The target is an arylesterase from a Gammaproteobacteria bacterium.

Target sequence: MLKKLFIFTLLSTLISCGDTAKLQALDSNATILAFGDSLTYGTGSSRNNAYPAVLQRLTGHNIINAGIPGEISSKGLSRLPGLIHQYQPDLIIICHGANDILRKLDLNQTKHNLQQMIDNARDNNSQVILVGVPEFGLFLDTSPIYEMLAAENNIPIETDALSDILSKNSLKSDHIHPNSKGYQILAEKIELLLQQSGAIAAD

Starting minibinder: DDVSDAELAEAREILVWLYENFPVQPGLLDPDSREVLEGLARALAEDAPDGSDAGLQAAADDFTVDQLSERYEF

Modelled complex:
Amino acid sequence: MLKKLFIFTLLSTLISCGDTAKLQALDSNATILAFGDSLTYGTGSSRNNAYPAVLQRLTGHNIINAGIPGEISSKGLSRLPGLIHQYQPDLIIICHGANDILRKLDLNQTKHNLQQMIDNARDNNSQVILVGVPEFGLFLDTSPIYEMLAAENNIPIETDALSDILSKNSLKSDHIHPNSKGYQILAEKIELLLQQSGAIAAD
Amino acid sequence: DDVSDAELAEAREILVWLYENFPVQPGLLDPDSREVLEGLARALAEDAPDGSDAGLQAAADDFTVDQLSERYEF
Repeated sequence: MLKKLFIFTLLSTLISCGDTAKLQALDSNATILAFGDSLTYGTGSSRNNAYPAVLQRLTGHNIINAGIPGEISSKGLSRLPGLIHQYQPDLIIICHGANDILRKLDLNQTKHNLQQMIDNARDNNSQVILVGVPEFGLFLDTSPIYEMLAAENNIPIETDALSDILSKNSLKSDHIHPNSKGYQILAEKIELLLQQSGAIAAD
Repeated sequence: DDVSDAELAEAREILVWLYENFPVQPGLLDPDSREVLEGLARALAEDAPDGSDAGLQAAADDFTVDQLSERYEF
């Protein structure tokens, strides 16, 4: 009985250690900056049903919606330092680059811009998580630049939530935007990621 | 410039096959739209001249992004 329990515990520990990059636990009054485009703004739904507002209700943390519809990553990179100065966030959720991908901009440059956003955040004592953005063709696979950035920077990523949501008509308001139900699911996936990373307490 | 009836029929067949086998955006890639079929036929001829399954999928994927980017932004 004891030997079986020891082996089971060891296997569980090994599996768990490999899966999610770790963050420091947030203070109960920590500020989170949700940074991105229309997918952060909540286009296709309302501001109260955008994922930042849903995530605030789920976690109780202060979450600033900093979504700008239409924004490309080069413009987001220029905007981010002012937001960091204004809000002094403890954590930044980066969901950005969708317009770069849709417009077929140079994704090496997009990756570079996202890397500089990560650097700006960390240089100012903000922790970072990424939300993977799909390539918006027939297959909706998450662009590989997001997992590359997450691995290279050792930060948590929600890899597939957007690709899964956008593959289902019942979760969309138009061909590319979630509806309120889709944004609820996105927020729930991000909450789980924050729990798995140690940034917030598991329920 | 001029897409033949045979090329339109082939494009439609490829599009229906992709729709049946992959998550395709509802209402964007209508296999009964002449405009969509003409665009797809040109994309297939330009980007998948060898006709391989991988080439056809990549060309149709790229064409889908073009159709989305004409109508939408994030």

Nothing here was measured in a lab: every structure and outcome is a computed prediction.

## Step 1: Positions 57 and 64

Gln57Met/Thr64Tyr comes out ahead in the prediction and becomes the working design. Met57 lies against target Phe139, as glutamine did. Tyr64, in the same fourth helix, keeps threonine's contact with target Leu138 and also reaches Gly137. Fuller coverage of this nonpolar loop may help, though neither substitution is tested alone.

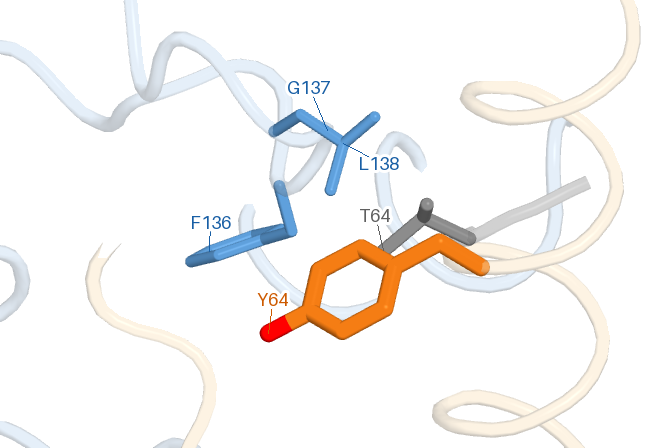
Thr64Tyr beside target Phe136, Gly137 and Leu138, with the old side chain gray, the new one orange and target residues blue. Here and below, any dashes link polar atoms that lie close in one sampled model; the text counts only contacts that most of the models share.

## Step 2: Positions 26 and 64

With Pro26Met/Tyr64Leu, the modelled interface improves greatly, and both substitutions are kept. Leu64 covers target Gly137 and Leu138, as tyrosine did. Position 26, in the second helix, trades a glancing contact with target His175 for one with Leu138, while binder Gln25 gains a hydrogen bond to the target's Phe136 backbone. The binder may fit this loop better, but the credit cannot be divided.

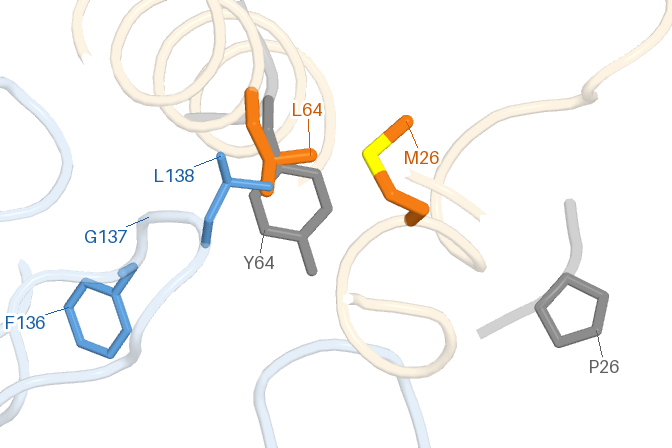
Tyr64Leu and Pro26Met, with target Phe136, Gly137 and Leu138.

## Step 3: Positions 27 and 64

Gly27His/Leu64Ser scores far below the working design. The model cannot place this variant reliably, so its contacts are unknown. Serine removes the nonpolar bulk that covered target Gly137 and Leu138, and histidine adds a ring where glycine only grazed target His175. Either could be responsible.

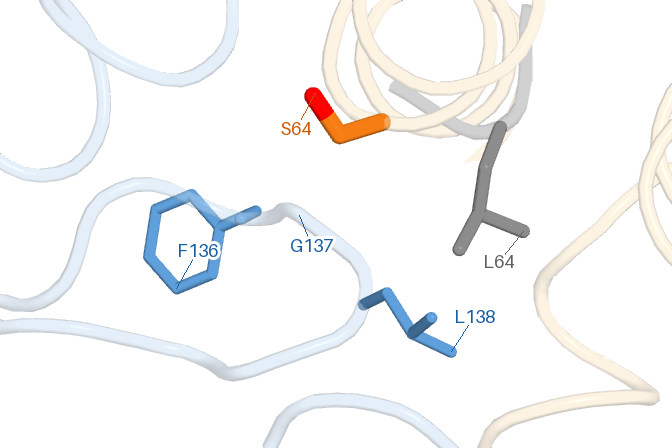
Leu64Ser near target Phe136, Gly137 and Leu138.

## Step 4: Positions 39 and 57

Gly39Ala/Met57Gln ranks worse and is set aside. Position 39, in the third helix, has no stable target contact, and Gln57 still meets target Phe139. Binder Gln25 shifts its hydrogen bonding from the backbone of target Phe136 and Gly137 to that of Leu138. These rearrangements do not clearly explain the decline.

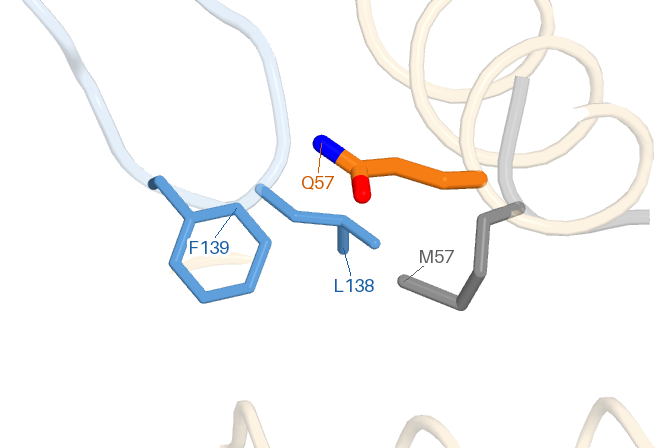
Met57Gln beside target Leu138 and Phe139.

## Step 5: Positions 22 and 73

Computed binding goes down sharply with Phe22Ala/Glu73Arg. Glu73, in the binder's tail, formed a salt bridge with target Arg103, whereas arginine puts like charges together. Ala22 still touches target Leu138 and Phe139, but offers much less surface than a ring. Repulsion and thinner packing may both contribute.

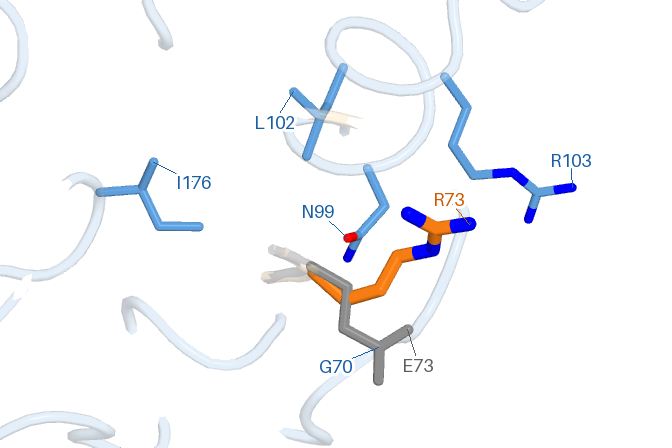
Glu73Arg with target Gly70, Asn99, Leu102, Arg103 and Ile176.

## Step 6: Positions 19, 39 and 57

Tyr19Lys/Gly39Ala/Met57Gln scores above the working design and replaces it. As in step 4, Gln57 stays on target Phe139, binder Gln25 bonds to the target's Leu138 backbone, and binder Ala60 gains contact with Leu138. Only Tyr19Lys separates the two variants, so it tips the result in this background. Yet neither residue at this first-helix position steadily touches the target, leaving the gain unexplained by its contacts.

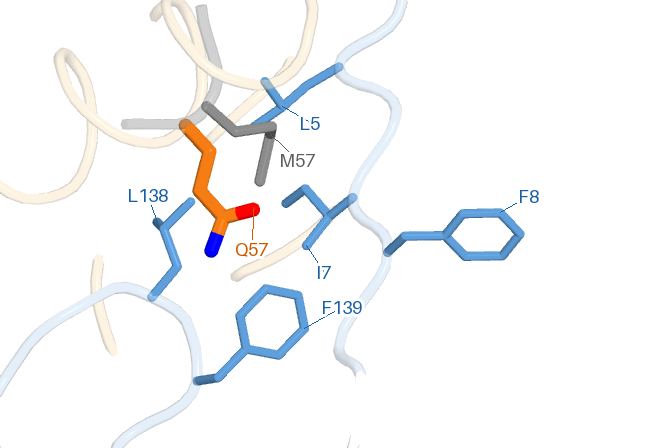
Met57Gln with target Leu138 and Phe139, along with Leu5, Ile7 and Phe8.

## Step 7: Positions 64 and 73

The modelled interface deteriorates markedly with Leu64Tyr/Glu73Leu. Tyr64 shifts from target Leu138 toward Phe136. Leu73 gives up glutamate's charge and its contact with target Gly70, making a backbone hydrogen bond to target His177 instead. Tyrosine was part of a gain in step 1, so its effect may depend on its surroundings, or Leu73 may carry the cost.

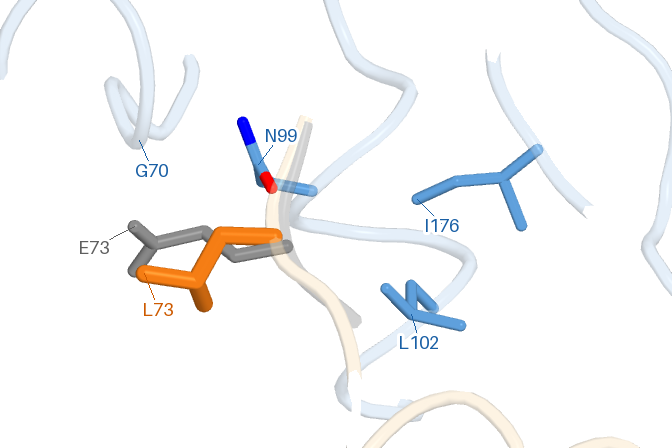
Glu73Leu among target Gly70, Asn99, Leu102 and Ile176.

## Step 8: Positions 22 and 68

Phe22Trp/Leu68Tyr comes out far behind in the prediction. Trp22 keeps target Leu138 and Phe139, while Tyr68, in the fourth helix, adds target His175 to its contact with Ile176. Binder Asp62, however, loses its backbone hydrogen bond to target Lys104. The larger rings may nudge the helix out of position.

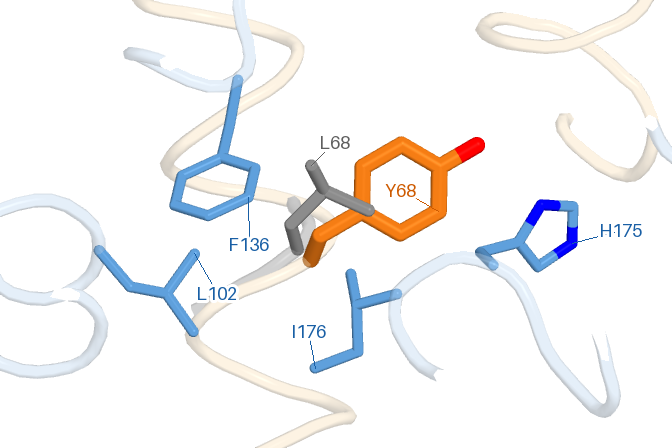
Leu68Tyr near target Leu102, Phe136, His175 and Ile176.

## Step 9: Positions 25 and 62

Gln25Asn/Asp62His ranks much worse. The shorter Asn25 bonds to the backbone of target Gly137 and Leu138 but no longer packs against Leu138. His62 retains the backbone hydrogen bond to target Lys104 but loses the salt bridge. The added hydrogen bond seems a poor exchange for packing and charge pairing.

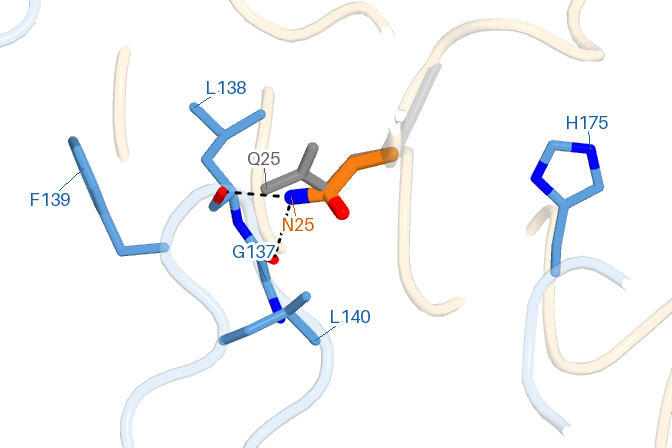
Gln25Asn beside target residues Gly137 to Leu140 and His175.

## Step 10: Positions 66 and 68

With Asp66Gln/Leu68Asn, computed binding goes down steeply. Neutral Gln66 loses the salt bridge to target Lys104. Asn68 swaps packing on target Ile176 for hydrogen bonds to His175 and the Phe136 backbone, and binder Leu18 loses target Leu138. Polar groups must shed water to bind, so the new bonds may not repay these losses.

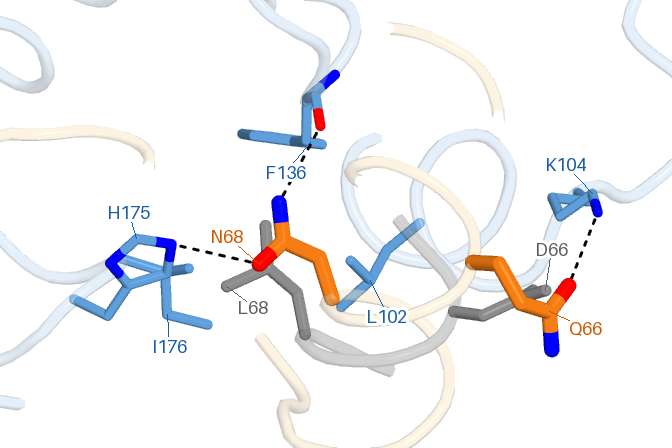
Leu68Asn and Asp66Gln with target Leu102, Lys104, Phe136, His175 and Ile176.

## Step 11: Positions 69 and 73

Ser69Ile/Glu73Ser scores far below the working design. Ile69 keeps target Leu102 and also reaches Arg103. Ser73 loses the packing on target Gly70 and only brushes other residues. Removing the acid may matter, though isoleucine's branched side chain could also suit the fourth helix poorly.

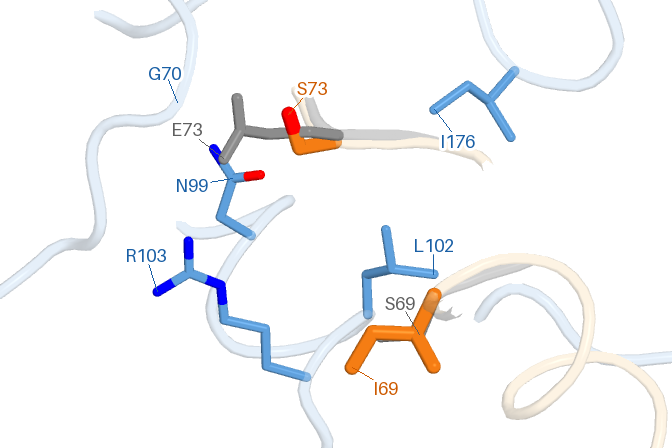
Glu73Ser and Ser69Ile with target Gly70, Asn99, Leu102, Arg103 and Ile176.

## Step 12: Positions 28 and 74

The modelled interface deteriorates severely with Leu28Pro/Phe74Arg. The binder's terminal Phe74 nestled among target Leu39, Ala98, Leu102, Phe136 and Ile176, its backbone bonding to Ser38, Gly70 and Asn99. Arg74 loses all of this and makes only faint contacts. Pro28 still meets target His175, so the likelier cause is that a charged side chain does not suit this nonpolar pocket.

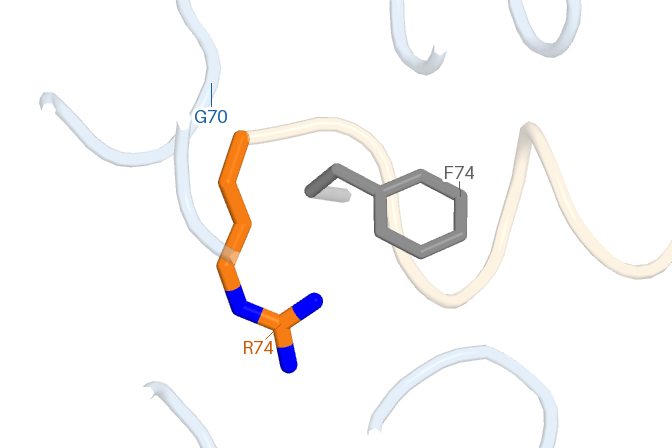
Phe74Arg near target Gly70, with the old binder laid onto the new pose.

## Step 13: Positions 18 and 56

Leu18Met/Leu56Ile comes out behind in the prediction. Met18, in the first helix, rests on target Leu138 as leucine did, and position 56 has no lasting target contact before or after. The contacts do not account for the drop.

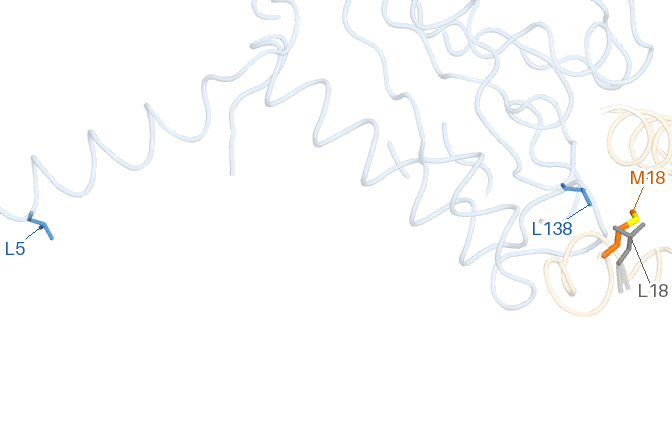
Leu18Met with target Leu5 and Leu138.

## Step 14: Positions 24 and 74

Val24Ser/Phe74Asn ranks far worse. Where valine packed against target Ser167 and Asn169, Ser24 now hydrogen-bonds to Asn169, Lys172 and the Leu166 backbone. Asn74, though, holds no steady contact, and binder Glu73 loses target Gly70. The emptied pocket probably outweighs the new bonds.

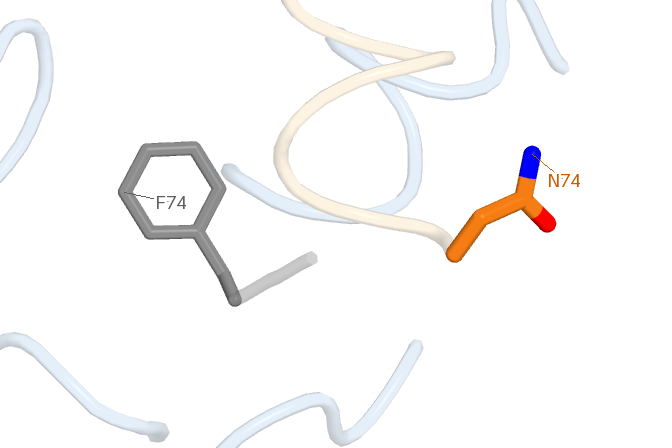
Phe74Asn, with the old binder laid onto the new pose and no target residue close enough to draw.

## Step 15: Positions 68 and 74

Computed binding goes down heavily with Leu68Gly/Phe74His, and the model finds no dependable placement. Glycine removes the side chain that met target Ile176 and tends to loosen helices. Histidine keeps a ring at position 74, but a smaller, more polar one. Either might dislodge this end of the binder.

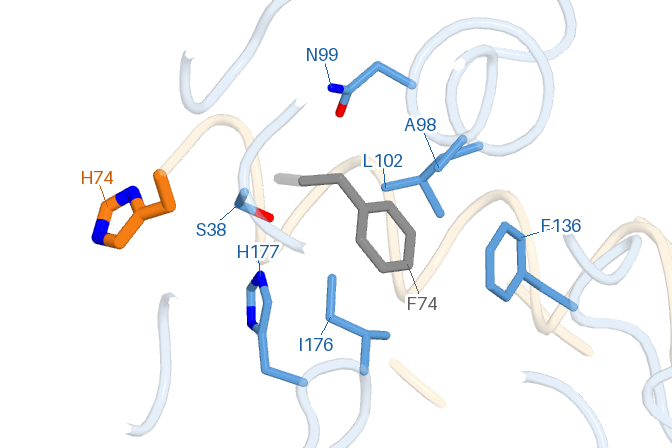
Phe74His laid onto the earlier design's pose, among target Ser38, Ala98, Asn99, Leu102, Phe136, Ile176 and His177.

## Step 16: Positions 28, 53 and 64

Leu28Met/Asp53Ser/Leu64Met scores far below the working design. Met28 retains target His175, and position 53 stays without a stable contact. Met64 leaves target Gly137 and Leu138 and merely skims Phe136. That lost packing is the most visible explanation, suggesting that shape matters as well as hydrophobicity.

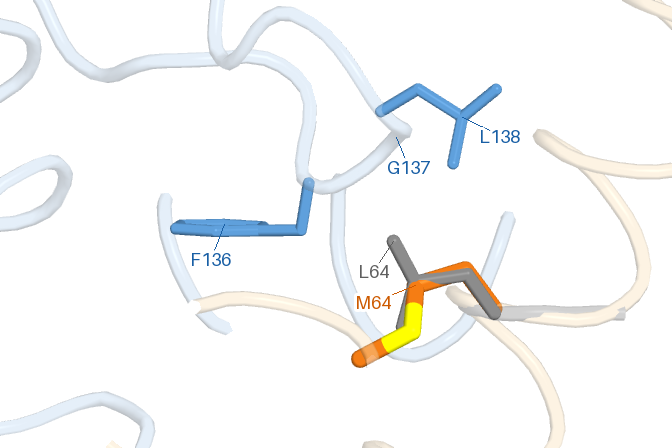
Leu64Met beside target Phe136, Gly137 and Leu138.

## The resulting design

The best design comes from step 6 and carries Tyr19Lys/Pro26Met/Gly39Ala/Thr64Leu relative to the start. It ranks far better than the starting binder, with a confidently predicted interface.

Final sequence: DDVSDAELAEAREILVWLKENFPVQMGLLDPDSREVLEALARALAEDAPDGSDAGLQAAADDFLVDQLSERYEF

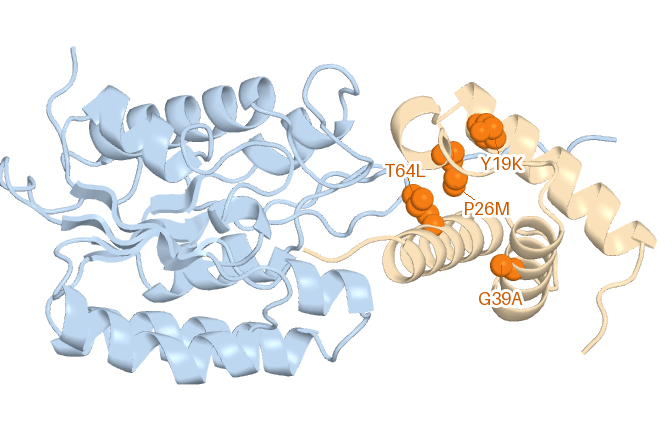
The final complex, with the target pale blue, the binder pale orange and side chains that differ from the start as orange spheres.

## What this target wants

The predictions favor binder Phe74 in the target pocket lined by Leu39, Ala98, Leu102, Phe136 and Ile176. They also favor nonpolar cover around target Leu138 from binder Leu18, Phe22, Met26 and Leu64, with Gln25 bonding to its backbone. Binder Leu68 suits target Ile176, Asp62 and Asp66 pair with target Lys104, and Glu73 is favored beside target Gly70.

Because substitutions came in groups, individual preferences remain inferences. The predictions argue against polar or charged residues at 74, much larger or smaller ones at 22 and 68, serine or methionine at 64, and removing the acids at 62, 66 and 73. Variants that gain hydrogen bonds while giving up packing or salt bridges generally rank worse.